# Mutational analysis of a nanobody designed against a Legionella sensory kinase

The target is a sensory box histidine kinase/response regulator from Legionella, and the sequence used may cover a single domain. The binding site spans helices and neighbouring loops.

Target sequence: MTAKLRILIVEDNAIAAKVLRNHCLKAGFAVDHATGAKAALKFLLQKHYRLILMDLGLADGDGRTLTQWIRGEKNLNQSTAIIVISAHMDETLKHACLAAGANEVLVKPVSRIILDKLLRDSQ

Starting nanobody (VHH): QVQLQESGGGLVQAGGSLKLSCTASGLWPSFKEMGWFRQIARKKREFVASIIVEFDYTNYLDSVKGRFIISRDDAKNTLYLQMNSLKPEDTAVYYCAANTKNGDILKSTGYVYWGQGTQVTVSS

A model of the two together, with the target as the first chain:
Amino acid sequence: MTAKLRILIVEDNAIAAKVLRNHCLKAGFAVDHATGAKAALKFLLQKHYRLILMDLGLADGDGRTLTQWIRGEKNLNQSTAIIVISAHMDETLKHACLAAGANEVLVKPVSRIILDKLLRDSQ
Amino acid sequence: QVQLQESGGGLVQAGGSLKLSCTASGLWPSFKEMGWFRQIARKKREFVASIIVEFDYTNYLDSVKGRFIISRDDAKNTLYLQMNSLKPEDTAVYYCAANTKNGDILKSTGYVYWGQGTQVTVSS
């Protein structure tokens, strides 16, 4: 038997987090949810994730800064796929997120079609 | 050249307290990760506590959690380890460590700069 692959959702909005969590669970993933940067760091130091869904605006930090930290040498999740999800996006912000180490940047609200494709590609 | 200098070690009775200091001679504003490790003779250095500076995020070895407190004083370029409720098994040489880059804060290989160590001895 193969253990479920695990997704980390970093999102301080309870409604947005619930939506993302439900989609991930239906796709067959185990899910951890961090409400901020410090909560995410606790998970990231303990568990390897297949995918991280990263909101940029966190009450106790910046999702780009957390992304840079994750890419640190010998970190457990150094190579984990990170998808940034942001309420507003322009080319400057997109380039900054990719430079910080994000694999992709999506604009809220993320459509069901896009989210389903992302989750299939993460299988 | 950067030097980390520990102080505050010594002999203490079980149940007592000590506060270790680690003063940096340079690079303090550039340190991204700092921590404390300890070494019992002939064993590998054991992680004790660390801090990710940018997030003020602290992490502790399970056996010291709730007894030890890591903190920083930017004005003095000093990292601290407050050690409370000390036990004989806490006896070790304690080392201060730092890195200007992000890395694995729980392992000695995640740190580049090291102090010379300070002896802590806890008698029963």

Numbering is sequential along each chain and follows no antibody scheme. On the target, the helices contribute Ala37, Lys38, Leu41, Lys42, Leu45, Thr65, Leu66, Gln68 and Trp69, and the loops contribute Asp60 to Asp62 and Gly72 to Leu76. The starting nanobody meets this surface through CDR2 and CDR3.

All structures and outcomes here are computed predictions, not measurements, and real binding may differ. Each step mutates the template, the best nanobody design so far.

## 1. Tyr57→Phe

Tyr57 in CDR2 lies against target Lys38, Leu41, Lys42 and Leu45 and hydrogen-bonds to the Lys42 backbone. With Phe in its place, predicted binding is improved, and the variant becomes the template. The ring keeps the same neighbours without the hydrogen bond, suggesting that nonpolar contact with the leucines and lysine stems matters more than the hydroxyl.

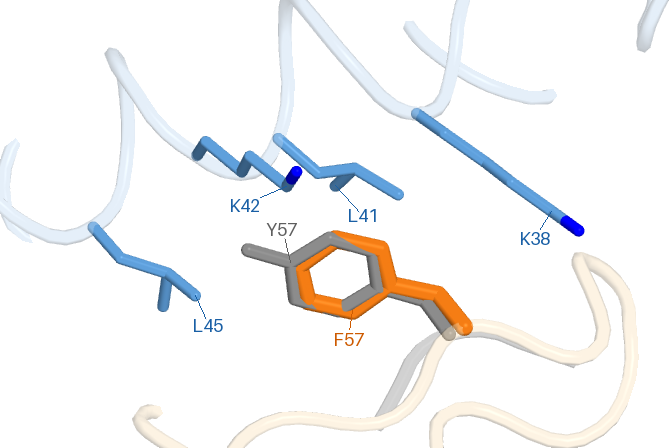
Tyr57→Phe, with the old side chain in gray, the new one in orange, and target Lys38, Leu41, Lys42 and Leu45 in blue. In every panel, a dashed line is a polar contact in that particular model; a bond that most other predictions lack is treated as absent in the text.

## 2. Gly103→Tyr

Gly103 in CDR3 only grazes target Trp69, Glu73 and Asn75. Tyr reduces predicted binding and is not kept. It contacts and hydrogen-bonds to Glu73, but binder Asp104 loses its backbone hydrogen bond to Asn75, and binder Leu106 leaves target Leu45. The loop may need the small size or flexibility of glycine to seat these neighbours.

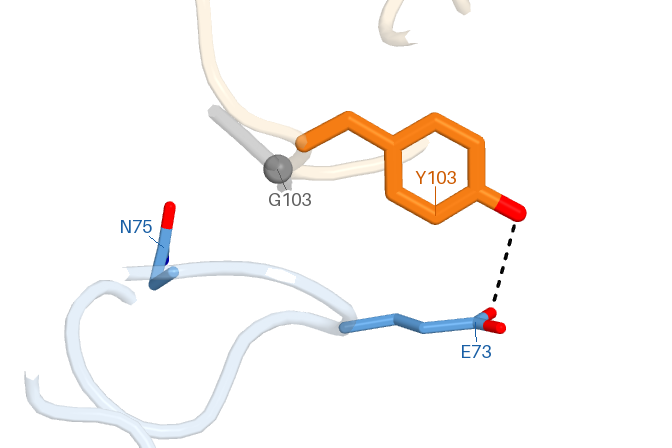
Gly103→Tyr beside target Glu73 and Asn75.

## 3. Ile105→Leu

Ile105 in CDR3 rests on target Leu45. Predicted binding is reduced with its isomer Leu, so Ile stays. The Leu45 contact survives, but the backbone hydrogen bond from binder Asp104 to target Asn75 does not. Isoleucine branches close to the backbone, which may help hold the adjacent loop in shape.

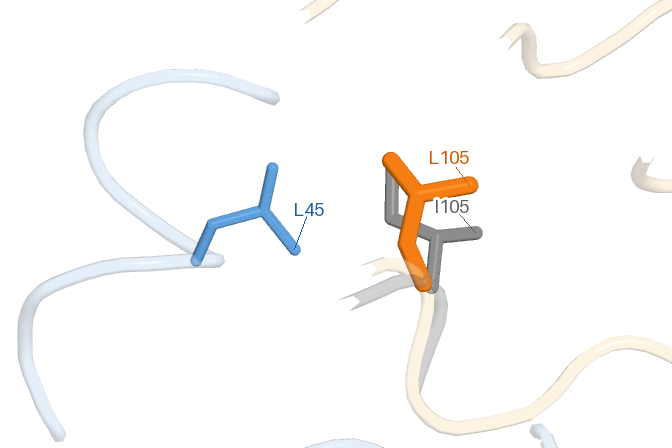
Ile105→Leu beside target Leu45.

## 4. Glu54→Tyr + Ile105→Tyr

Glu54 in CDR2 touches target Thr65, while Ile105 touches target Leu45. Together the tyrosines greatly reduce predicted binding, and neither is kept. The old contacts persist, Tyr54 and binder Phe55 reach target Gly61, and Tyr105 reaches target Trp69. However, binder Asp104 loses its bond to Asn75, and Leu106 its contact with Leu45. Disturbance of CDR3 may outweigh the added packing, although the effects of the mutations cannot be separated.

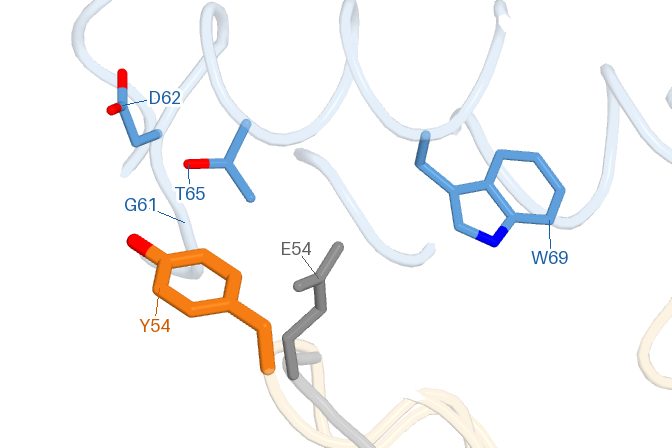
Glu54→Tyr with target Gly61, Asp62, Thr65 and Trp69.

## 5. Phe55→Thr

Phe55 in CDR2 sits among target Ala37, Leu41, Thr65 and Leu66. With Thr, predicted binding is sharply reduced, and the template keeps Phe. The variant cannot be placed reliably on the target, so its contacts are unknown. A small polar side chain probably cannot cover this largely hydrophobic patch as the ring does.

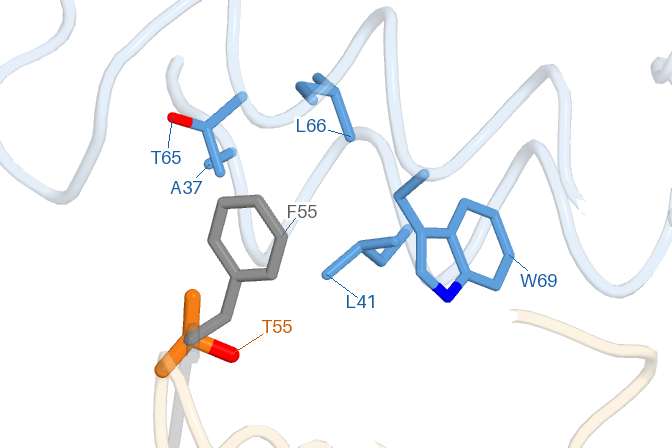
Phe55→Thr, overlaid on the template's pose, with target Ala37, Leu41, Thr65, Leu66 and Trp69.

## 6. Asp104→Asn

Asp104 in CDR3 hydrogen-bonds through its backbone to target Asn75. Exchanging the acid for an amide improves predicted binding, and the mutation is carried forward. Asn104 retains that bond, pairs its backbone with that of target Glu73, and both packs against Lys74 and hydrogen-bonds to its backbone. The likely reason is that an amide can donate a hydrogen bond to a backbone carbonyl, which a carboxylate cannot. Removing a negative charge near Glu73 may also help.

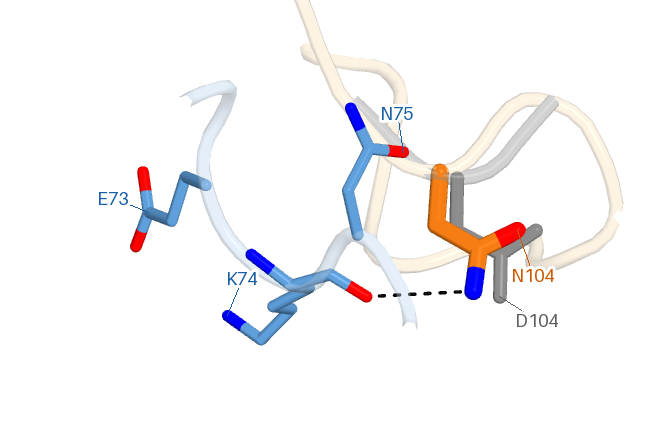
Asp104→Asn with target Glu73, Lys74 and Asn75.

## 7. Thr109→Glu

Thr109 in CDR3 lies against target Lys74. Predicted binding is essentially unchanged with Glu, and the template retains Thr. Glu109 touches the lysine without forming a salt bridge, while binder Asp56 gains a backbone hydrogen bond to target Lys38. Simply placing an opposite charge beside Lys74 appears to offer little.

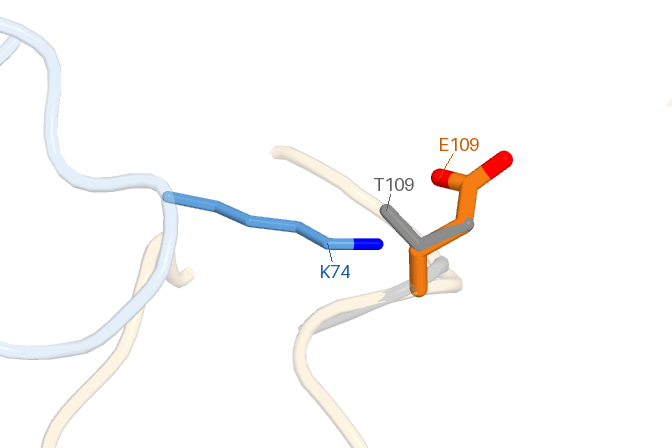
Thr109→Glu beside target Lys74.

## 8. Ile105→Met

This step replaces Ile105, in contact with target Leu45, with an unbranched side chain. The result is a large reduction in predicted binding, so Ile remains. Met still reaches Leu45, but binder Asn104 loses its hydrogen bonds to the backbone of target Glu73 and Lys74. As with Leu and Tyr, the losses appear next door, consistent with Ile bracing the loop.

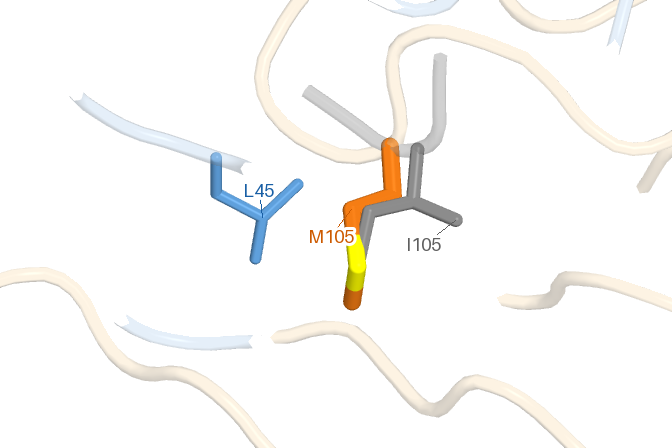
Ile105→Met beside target Leu45.

## 9. Asn104→Thr

Asn104 hydrogen-bonds along the target loop at Glu73, Lys74 and Asn75. Thr strongly reduces predicted binding and is discarded. It bonds to the Lys74 backbone and touches Asn75, but the hydrogen bonds to Glu73 and Asn75 and the packing against Lys74 disappear. Binder Leu106 also leaves target Leu45. A neutral polar group seems insufficient without the reach and shape of Asn.

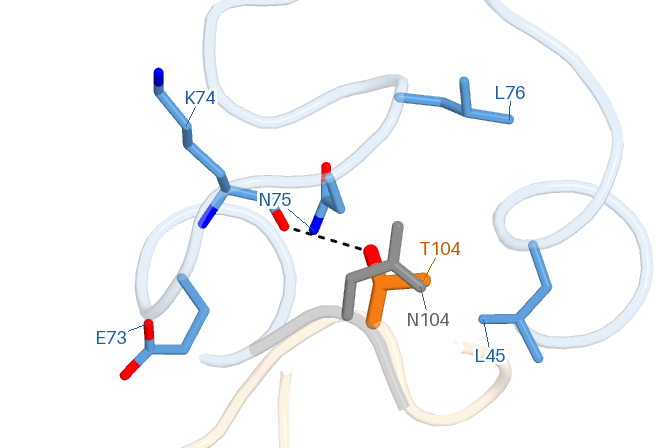
Asn104→Thr with target Leu45, Glu73, Lys74, Asn75 and Leu76.

## 10. Ile52→Ala + Phe57→Asn

In CDR2, Ile52 contacts target Leu41 and Trp69, and Phe57 covers target Lys38, Leu41, Lys42 and Leu45. Predicted binding is greatly reduced by the pair, and the template stands. No dependable arrangement of the complex emerges. Both mutations remove nonpolar surface around Leu41, a plausible cause, although the share of each is unknown.

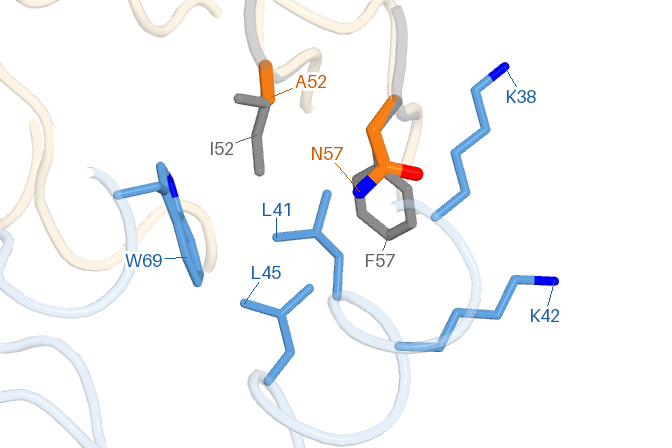
Ile52→Ala + Phe57→Asn, overlaid on the template's pose, with target Lys38, Leu41, Lys42, Leu45 and Trp69.

## 11. Phe57→Glu + Leu106→Ala

Phe57 and the CDR3 residue Leu106 both touch target Leu45, with Phe57 also spanning Lys38, Leu41 and Lys42. This combination reduces predicted binding severely and is dropped. The nanobody's position is too uncertain to assign contacts. Any attraction between Glu and the lysines presumably fails to repay the lost hydrophobic packing, but neither mutation is tested alone.

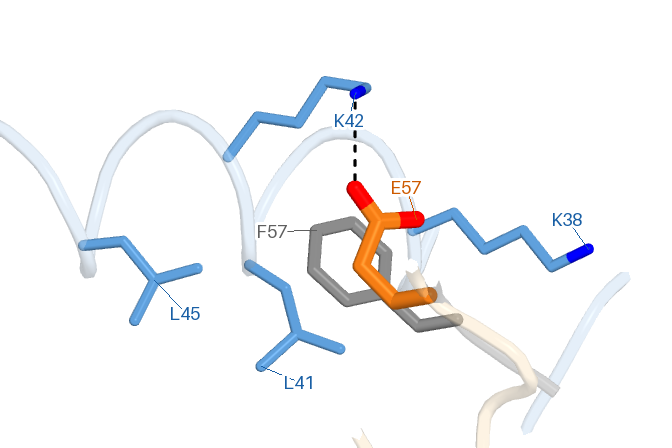
Phe57→Glu with target Lys38, Leu41, Lys42 and Leu45.

## 12. Thr58→Pro

Thr58 in CDR2 makes no consistent contact with the target. With Pro, predicted binding is much reduced, so Thr is retained. Pro58 likewise lacks a stable contact, yet binder Asn104 loses its backbone bond to target Asn75, and Leu106 parts from target Leu45. Proline restricts the backbone and lacks an amide hydrogen, so it may cause a distortion beside Phe57 that shifts how CDR3 meets the target.

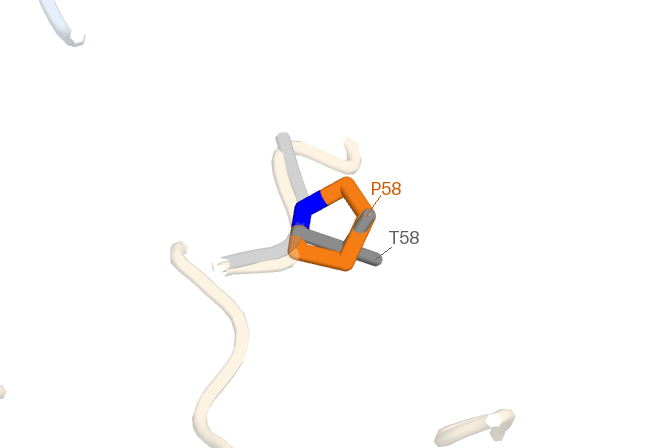
Thr58→Pro, with no target residue near enough to be drawn.

## 13. Glu33→Gln + Val112→Ala

Glu33 in CDR1 hydrogen-bonds to target Trp69, whereas Val112 in CDR3 has no lasting target contact. Predicted binding is improved, and both mutations enter the template. Gln33 only brushes Trp69, and Ala112 gains no regular partner. The contacts do not explain the gain, and neither mutation can be credited individually.

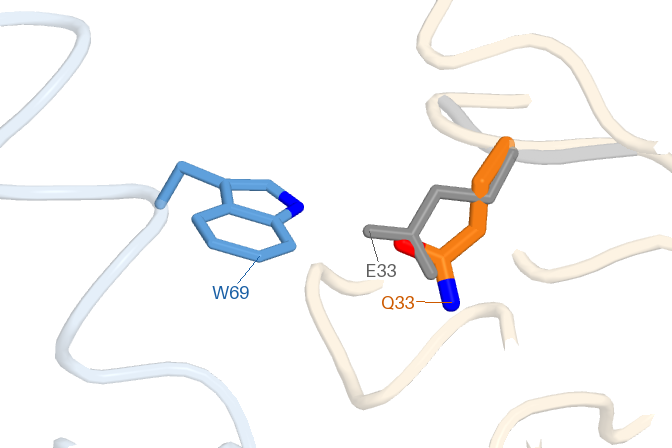
Glu33→Gln beside target Trp69.

## 14. Asn102→Phe

Asn102 in CDR3 leans on target Trp69 and shares a backbone-to-backbone hydrogen bond with target Glu73. Introducing Phe reduces predicted binding, leaving the template as it is. The ring touches target Thr65, Gln68 and Trp69, but the Glu73 bond is lost. A larger side chain may fit this part of the loop less well despite its wider reach.

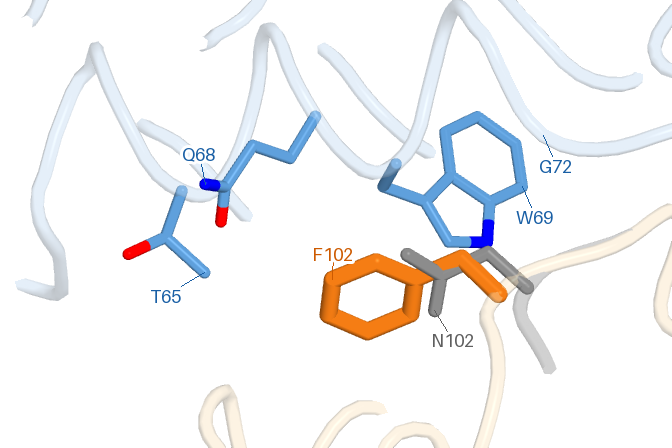
Asn102→Phe with target Thr65, Gln68, Trp69 and Gly72.

## 15. Asn102→Gln

Here Asn102, which engages target Trp69 and Glu73, is lengthened by a methylene group. Predicted binding is reduced, and Asn stays. Gln preserves both the packing and the backbone bond, so the contacts offer no explanation. A preference for a compact side chain would fit both substitutions at this position.

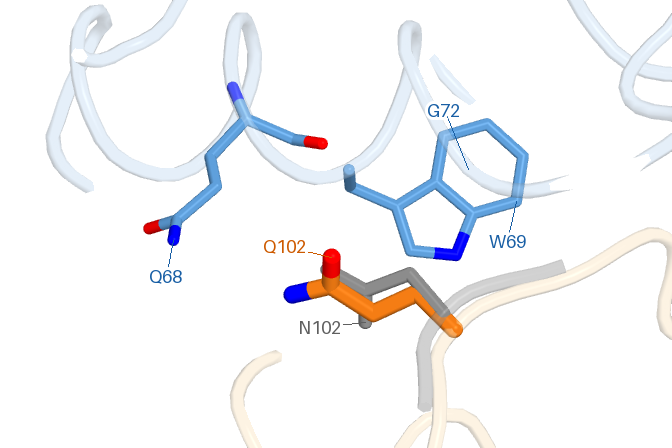
Asn102→Gln with target Gln68, Trp69 and Gly72.

## 16. Asn59→Tyr + Gly103→Arg

Asn59 in CDR2 contacts target Leu45, and Gly103 lightly skirts target Trp69, Gly72, Glu73 and Asn75. The double mutation reduces predicted binding and is not adopted. Tyr59 keeps Leu45 and hydrogen-bonds to target Gln46, while Arg103 packs against Glu73 and forms a salt bridge with it. Binder Phe55 and Asp56 also gain contacts, with target Trp69 and Lys38 respectively.

Against these gains, binder Asn104 loses its bonds to the Glu73 and Lys74 backbone and its packing against Lys74. The resemblance to step 2 suggests that a bulky residue at 103 unsettles its neighbour, although Tyr59 may contribute.

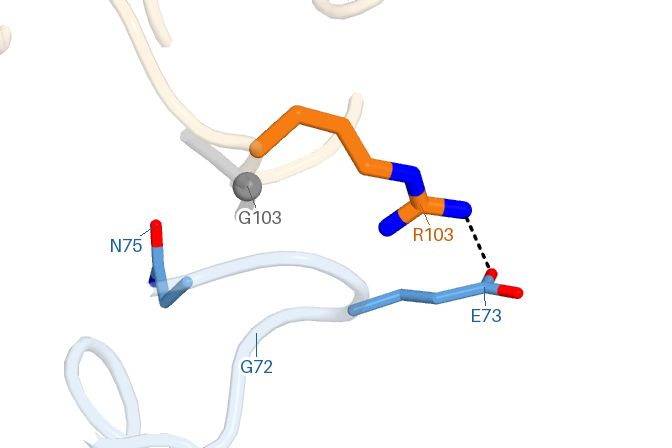
Gly103→Arg with target Gly72, Glu73 and Asn75.

## Final design

The best design is the template from step 13, carrying Glu33→Gln + Tyr57→Phe + Asp104→Asn + Val112→Ala. Its predicted binding is greatly improved over the start, and its interface is modelled with confidence.

Final sequence: QVQLQESGGGLVQAGGSLKLSCTASGLWPSFKQMGWFRQIARKKREFVASIIVEFDFTNYLDSVKGRFIISRDDAKNTLYLQMNSLKPEDTAVYYCAANTKNGNILKSTGYAYWGQGTQVTVSS

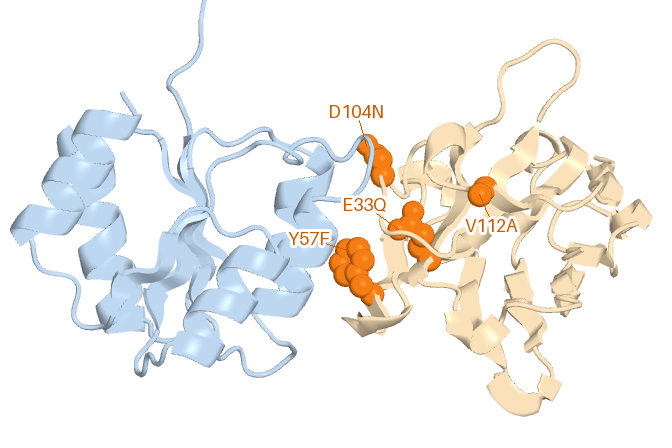
The final complex, with the target in pale blue, the nanobody in pale orange, and side chains that differ from the start as orange spheres.

## What the predictions favor

On the target helices, the predictions favor substantial hydrophobic side chains. Binder Phe55 covers Ala37, Leu41, Thr65 and Leu66, Phe57 lies along Lys38, Leu41, Lys42 and Leu45, and Ile52 bridges Leu41 and Trp69. Binder Ile105 and Leu106, joined by Asn59, gather around target Leu45, while Glu54 touches Thr65.

At the target loop from Glu73 to Asn75, they favor backbone hydrogen bonding from a closely fitted CDR3: compact Asn at 102, Gly at 103, neutral Asn at 104 and β-branched Ile at 105. Gln33 and Ala112 are supported only as a pair.

The predictions argue against small or charged replacements in the hydrophobic cluster, proline at 58, larger residues at 102 or 103, and exchanging Ile105 even for similar side chains. Added contacts are not favored when they come at the expense of the hydrogen bonds made by binder position 104.